Designing a minibinder for a single-stranded DNA-binding protein

The target is single-stranded DNA-binding protein from Acetobacteraceae.

Target sequence: MNMSSVHVIVGHVGQDAEIVELGNGRKKATISVADTNTWPGEGGQWNEHTTWHKVVTFQKGLVEKLEKAGGKGRLVLINGRLQCRTYEKEGRTIQVWETIVENGGELRFLDSAKS

Starting binder: SLFEQKLDIQFNSYASFMNALKEFFKDSGSFRKEDLLKLLKLFLEFAKALLKQFKHVSSSELKNMKKRLEKDMKESKKLFEEGGLTEEYEEFVR

This is the structural model for those sequences.
Amino acid sequence: MNMSSVHVIVGHVGQDAEIVELGNGRKKATISVADTNTWPGEGGQWNEHTTWHKVVTFQKGLVEKLEKAGGKGRLVLINGRLQCRTYEKEGRTIQVWETIVENGGELRFLDSAKS
Amino acid sequence: SLFEQKLDIQFNSYASFMNALKEFFKDSGSFRKEDLLKLLKLFLEFAKALLKQFKHVSSSELKNMKKRLEKDMKESKKLFEEGGLTEEYEEFVR
């Protein structure tokens, strides 16, 4: 069953989570996550490209995790759904790609697993 | 075009994930075995889902991405063997 896209990000959190309260007692947490894609270049060097992902969750447990841990600089595993939303600004259509972590998804810090 | 943009983003995430896995297995003592196993399983799920989306692409750019994904999966066999996931990997590549 693949009606939902599986989108996996392994990368580092760029800043502490932004938390926004919603009107029905729910909260929204947003983090930025950088991933790095590398490949061999000419002359034996490695090329690099960093992609910044906007990752969003409404799940209470994950919001609390992000509020408490801050997240900045942490290595994280994200399994979510990649979605595009659009809005109009000054006659221009703006596309925003977001990865939504919801039921069936995961947000896990990998660099604090030693215990 | 949104579909193509989505595939491009996902392919780049897949490529970054593969590179991260290779680095994690070189430095596996820094990670819990449970986390490494979960990463391998998620990588298989991600690769499988992504290949399904590439199955019907027609542009040459997307076809090249598909070929690279398939090649990377073939070259990743050793990682799955080291992770104890040989059977899962072989089911995937069939």
């Amino acid at each position: 069953m693949n009606m939902s896209s599986v989108h996996v990000i392994v990368g580092h959190v760029g800043q502490d989570a932004e938390i926004v309260e919603l009107g029905n007692g729910r909260k929204k947490a947003t983090i930025s996550v950088a991933d790095t894609n590398t490949w061999p270049g000419e002359g034996g060097q490695w090329n690099e490209h960093t992609t910044w992902h906007k990752v969003v969750t409404f799940q209470k447990g994950l919001v609390e995790k992000l509020e408490k841990a801050g997240g900045k600089g942490r290595l994280v595993l994200i399994n979510g759904r990649l979605q595009c939303r659009t809005y109009e600004k000054e006659g221009r259509t703006i596309q925003v790609w977001e990865t939504i972590v919801e039921n069936g998804g995961e947000l896990r810090f990998l660099d604090s697993a030693k215990s | 075009s949104l579909f193509e943009q989505k595939l491009d983003i996902q392919f780049n995430s897949y490529a970054s994930f593969m590179n991260a896995l290779k680095e994690f297995f070189k430095d596996s003592g820094s990670f819990r075995k449970e986390d490494l196993l979960k990463l391998l399983k998620l990588f298989l799920e991600f690769a499988k889902a992504l290949l399904k989306q590439f199955k019907h692409v027609s542009s040459s750019e997307l076809k090249n991405m598909k070929k690279r994904l398939e090649k990377d999966m073939k070259e990743s066999k050793k990682l799955f063997e080291e992770g104890g996931l040989t059977e899962e990997y072989e089911e995937f590549v069939r």

All structures and binding effects here are computed predictions, not laboratory measurements.

1. What does Q10I do in the binder's first helix? Result: The mutant is predicted to bind far worse than the starting design and is dropped. Q10 hydrogen-bonds to the backbone of target V6 and rests against target H7 and L82. Isoleucine's side chain cannot form that bond, which may explain why the mutant cannot be placed reliably on the target.

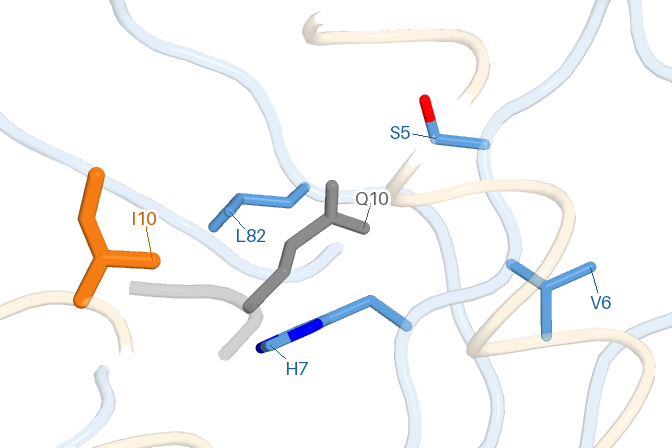
Q10I overlaid on the earlier pose, with the old side chain gray, the new one orange, and target S5, V6, H7 and L82 blue. Dashes in these pictures mark polar contacts in a single prediction; only those that persist from model to model count as bonds in the text.

2. How does the larger side chain of A15Y fare in helix 1? Result: Predicted binding is about unchanged, so alanine stays. Both residues only graze target N37. A few contacts appear elsewhere, but the ring itself seems to find little to hold.

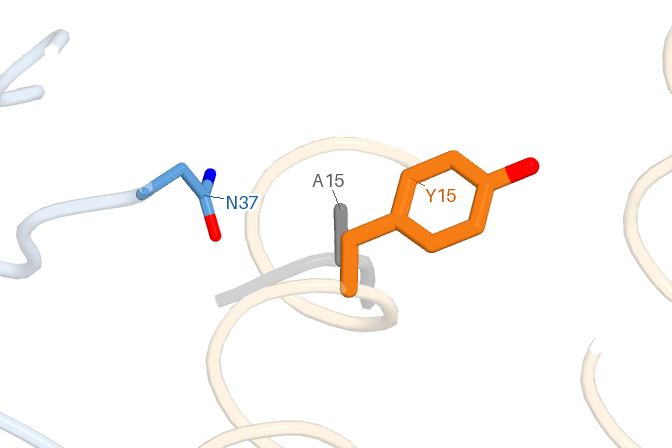
A15Y beside target N37.

3. What happens when K6M removes a charge from helix 1? Result: The replacement is predicted to boost binding, making this the best design so far. Lysine hydrogen-bonds to target S5 and lies against target L82 and W97. Methionine loses the bond but touches all three and adds target M3, suggesting that a flexible nonpolar chain suits this largely hydrophobic patch. Binder Q10 and Q53 now supply hydrogen bonds to target S5.

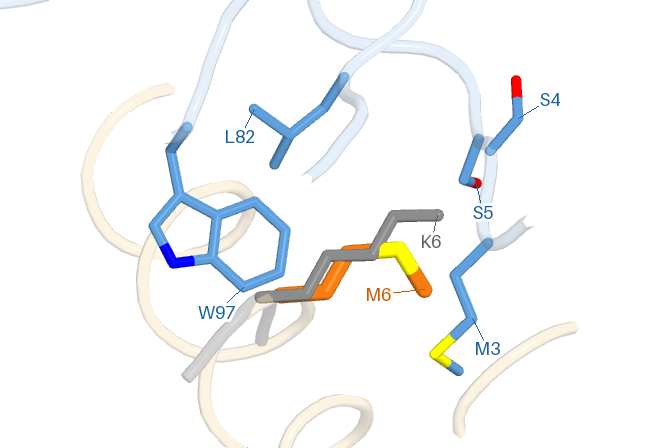
K6M among target M3, S5, L82 and W97.

4. What is the effect of F46Q in helix 2? Result: It is computed to be strongly unfavorable, and the K6M design stands. The phenylalanine covers V6, H7 and V8 on a target strand, whereas glutamine reaches only V8. This surface probably needs a broad nonpolar side chain.

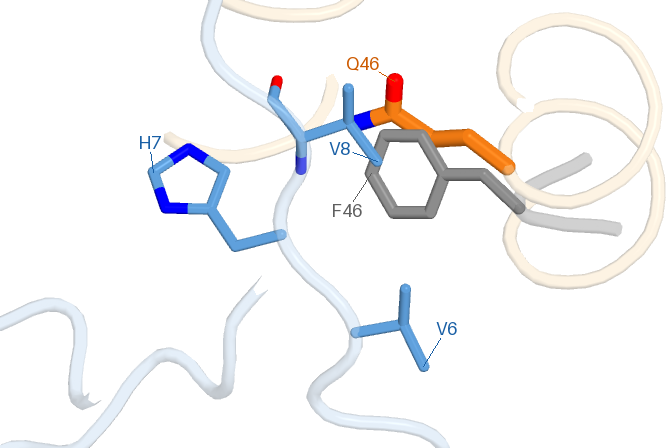
F46Q against target V6, H7 and V8.

5. How do F3N, Q10R, F17H and F31R work together? Result: The mutant is predicted to bind much worse than the best design so far and is set aside. Binder position 3 loses target M3, position 17 keeps target V10 but loses V8, and loop position 31 goes from resting on target L110 to skimming it. R10 retains the bond to the target V6 backbone but not the one to S5. Making three phenylalanines polar plausibly costs hydrophobic contact, though no single replacement can be blamed.

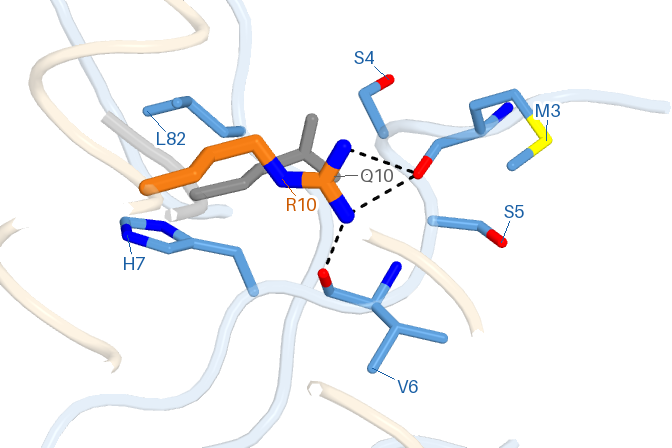
Q10R near target S5, V6, H7 and L82.

6. What does F3I do near the start of helix 1? Result: It is computed to be roughly neutral and is not kept. F3 touches target M3, while isoleucine has no lasting partner. That contact appears dispensable, although a shift of binder Q53 from target S5 to S4 may compensate.

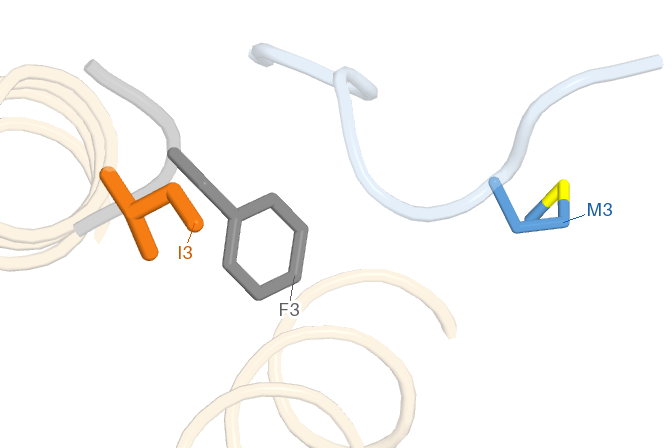
F3I beside target M3.

7. What follows from combining F3V, Q10M, F31V and L42D? Result: The set is predicted to destabilize the complex severely and is discarded. In the best design so far, F3 meets target M3, Q10 bonds to target S5 and V6, F31 meets target L110, and L42 sits against target V8, L77 and N79. The mutant has no dependable bound structure. Losing Q10's hydrogen bonds and putting a charge beside nonpolar residues are both plausible causes.

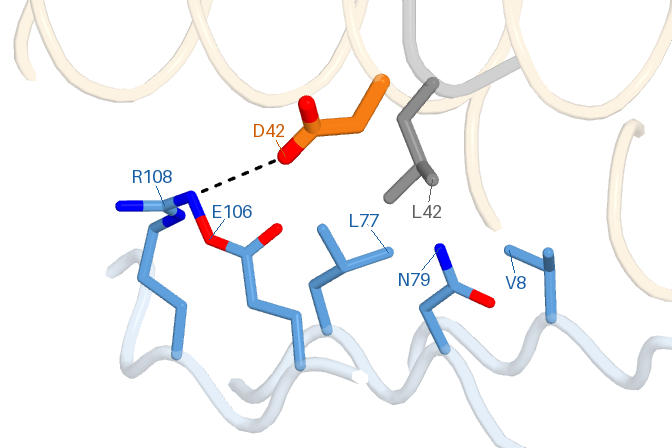
L42D with target V8, L77, N79, E106 and R108.

8. How does the binder respond to A15S, S16A, N19Q and L39M? Result: The mutant is predicted to bind better, and all four replacements join K6M in the best design so far. S15 gains a hydrogen bond to target N37. A16 gives up serine's bond to target D35 but stays against it, and its backbone bonds to target N37. Where N19 only brushes target N37, the longer Q19 bonds to it and to the side chain and backbone of target T38. In helix 2, M39 keeps target L77 and adds L110. The richer polar network and wider nonpolar contact may both help, but their shares cannot be separated.

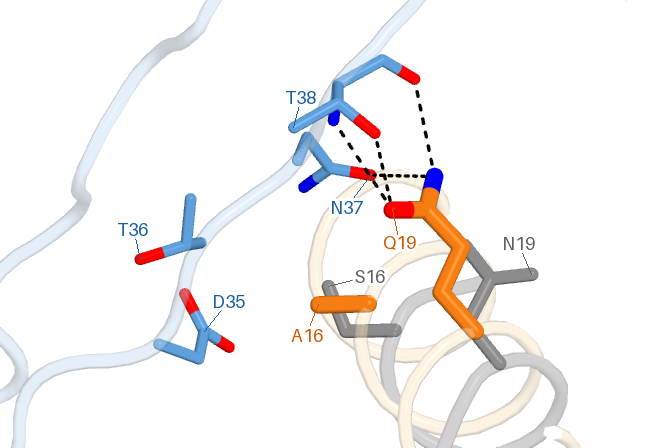
S16A and N19Q along target D35, T36, N37 and T38.

9. What comes of N12D, A20M, E34D and F46H? Result: Together they are predicted to diminish binding, and none is kept. D12 adds hydrogen bonds to target N37 and T51 but brings a negative charge close to target D35. M20 makes fuller contact with target V10, while D34 loses a faint contact with target R108. H46 bonds to the backbone of target V8 but leaves target V6. Charge repulsion and lost nonpolar coverage may outweigh the new bonds.

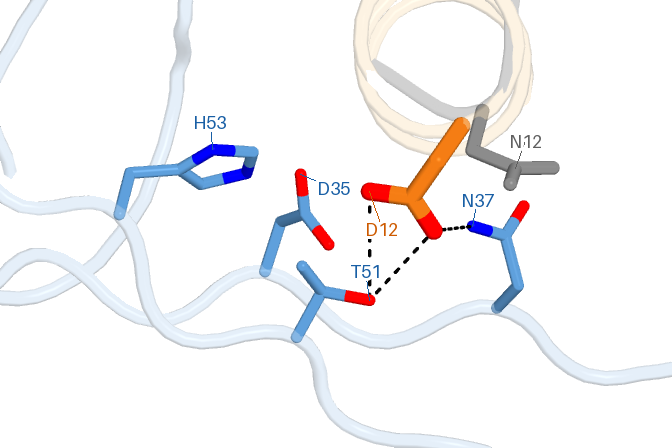
N12D among target D35, N37, T51 and H53.

10. What happens with S13F, F31M, E34K and K38R? Result: The combination is computed to be highly unfavorable and is dropped. Beforehand, S13 hydrogen-bonds to target H7, F31 touches target L75, E34 lies near target R108, and K38 forms a salt bridge with target E106. The mutant's placement is too uncertain to give contacts. A ring at position 13 could crowd target H7, and K34 could repel target R108.

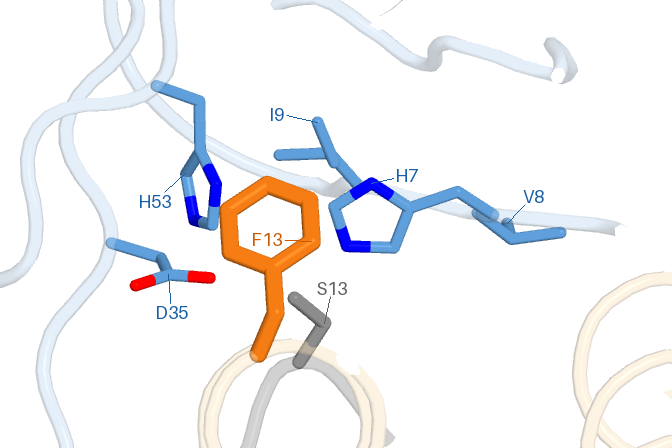
S13F overlaid on the earlier pose, near target H7, V8, I9, D35 and H53.

11. How does F17L fare in helix 1? Result: It is predicted to bind about as well as the best design so far, which keeps F17. Leucine contacts target V8 and V10 just as phenylalanine does, so nonpolar character seems to matter more here than aromaticity.

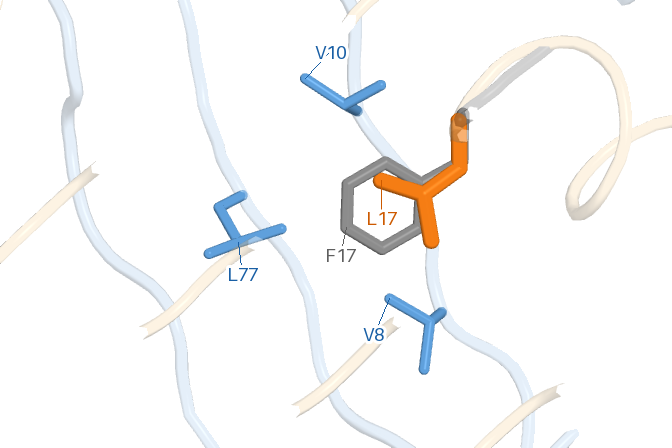
F17L with target V8, V10 and L77.

12. What does shortening an acidic side chain with E88D do in helix 4? Result: It is predicted to diminish binding sharply, so E88 stays. E88 has no persistent contact with the target, and the mutant yields no trustworthy binding geometry. The contacts do not explain this outcome.

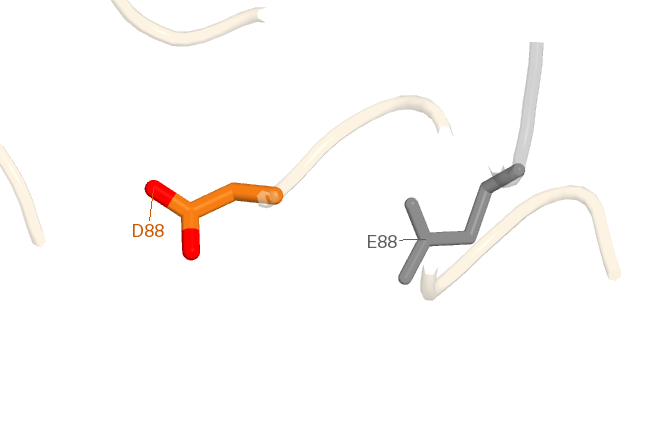
E88D overlaid on the earlier pose, with no target residue close enough to draw.

13. What is the joint effect of I9N, Q10M, S13M and F24E in helix 1? Result: The mutant is predicted to bind far worse and is discarded. Binder I9 ordinarily rests on target L82 and W97, and F24 on target V10 and L75, while Q10 and S13 hydrogen-bond along target S5 to H7. No reliable complex emerges for the mutant. It probably mismatches both kinds of site, offering polar groups to hydrophobic patches and methionines to hydrogen-bonding partners.

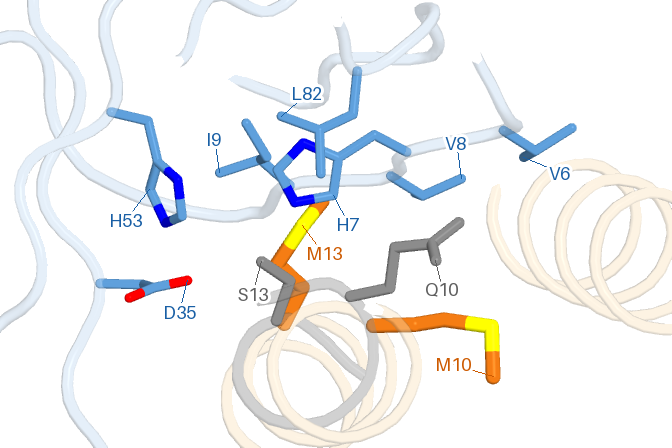
S13M and Q10M overlaid on the earlier pose, near target V6, H7, V8 and L82.

14. How do Q5E, F24L, M39I and Q53G affect the complex? Result: They are predicted to destabilize it greatly and are not carried forward. E5 preserves the contact with target W97, but L24 loses target V10 and L75, and I39 keeps target L77 without L110. G53 has no side chain to bond with target S5, and binder Q10 also loses its bond there. These losses may add up, and glycine could loosen helix 2.

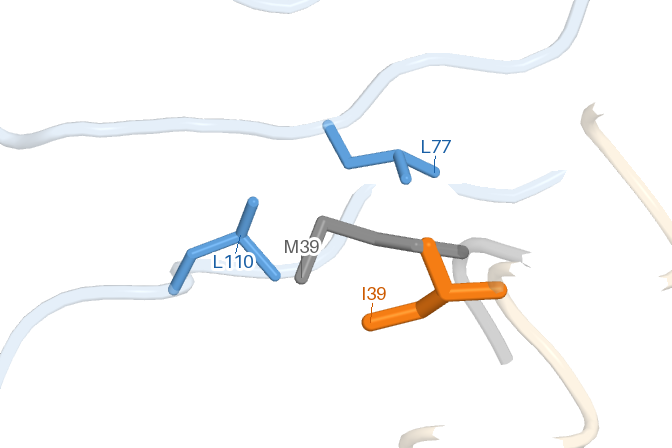
M39I beside target L77 and L110.

15. What does S30I do in the loop after helix 1? Result: Predicted binding hardly changes, and serine is retained. S30 has no regular target partner, and isoleucine only brushes target S112, probably too lightly to matter.

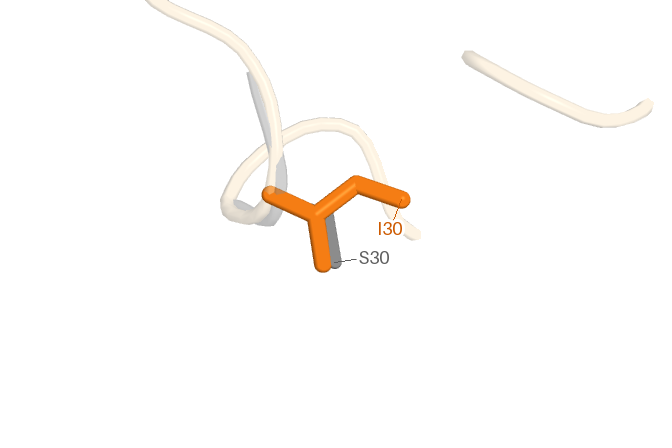
S30I, with no target residue close enough to draw.

16. How do F3L, Q5E, L62M and K71E fare together? Result: The set is computed to be very unfavorable against the best design so far and is dropped. L3 loses target M3, and E5 only skims target Q95 and W97, whereas Q5 lies against W97. Binder positions 62 and 71, in helix 3, hold no lasting target contact before or after. Since F3I loses target M3 without predicted harm, that loss alone is an unlikely cause, and the contacts leave the size of the drop unexplained.

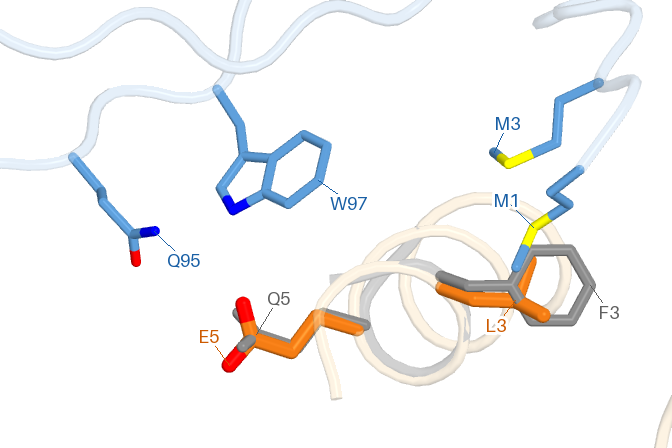
Q5E and F3L near target M1, M3, Q95 and W97.

The best design overall is mutant 8, which carries K6M, A15S, S16A, N19Q and L39M. It is predicted to bind far better than the starting design, and its interface is modelled with confidence.

Final binder: SLFEQMLDIQFNSYSAFMQALKEFFKDSGSFRKEDLLKMLKLFLEFAKALLKQFKHVSSSELKNMKKRLEKDMKESKKLFEEGGLTEEYEEFVR

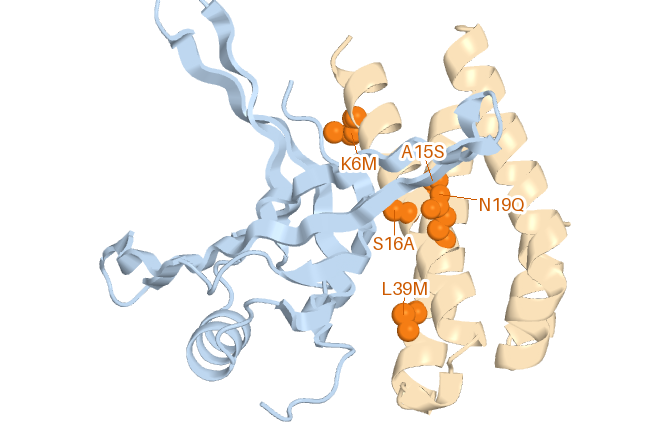
The final complex, with the target pale blue, the binder pale orange, and side chains that differ from the start as orange spheres.

The predictions favor a binder that covers the target's nonpolar strand surfaces. Binder M6 and I9 meet target L82 and W97, F17 and F24 cover target V8, V10 and L75, M39 and L42 meet target L77, and F46 spans target V6 to V8. Single replacements give the clearest support to methionine at 6 and phenylalanine at 46, while position 17 also accepts leucine.

They also favor well-placed polar groups: binder Q10 at target S5 and the V6 backbone, a small S13 at target H7, and Q53 at target S5. Binder S15, A16 and Q19 suit target D35 to T38 as a group, and binder D35 and K38 form salt bridges with target R108 and E106, respectively.

The predictions argue against a nonpolar residue at binder position 10 or a polar one at 46. More tentatively, because the evidence comes from combined replacements, they disfavor bulk at 13 and negative charge at 12, 24 or 42.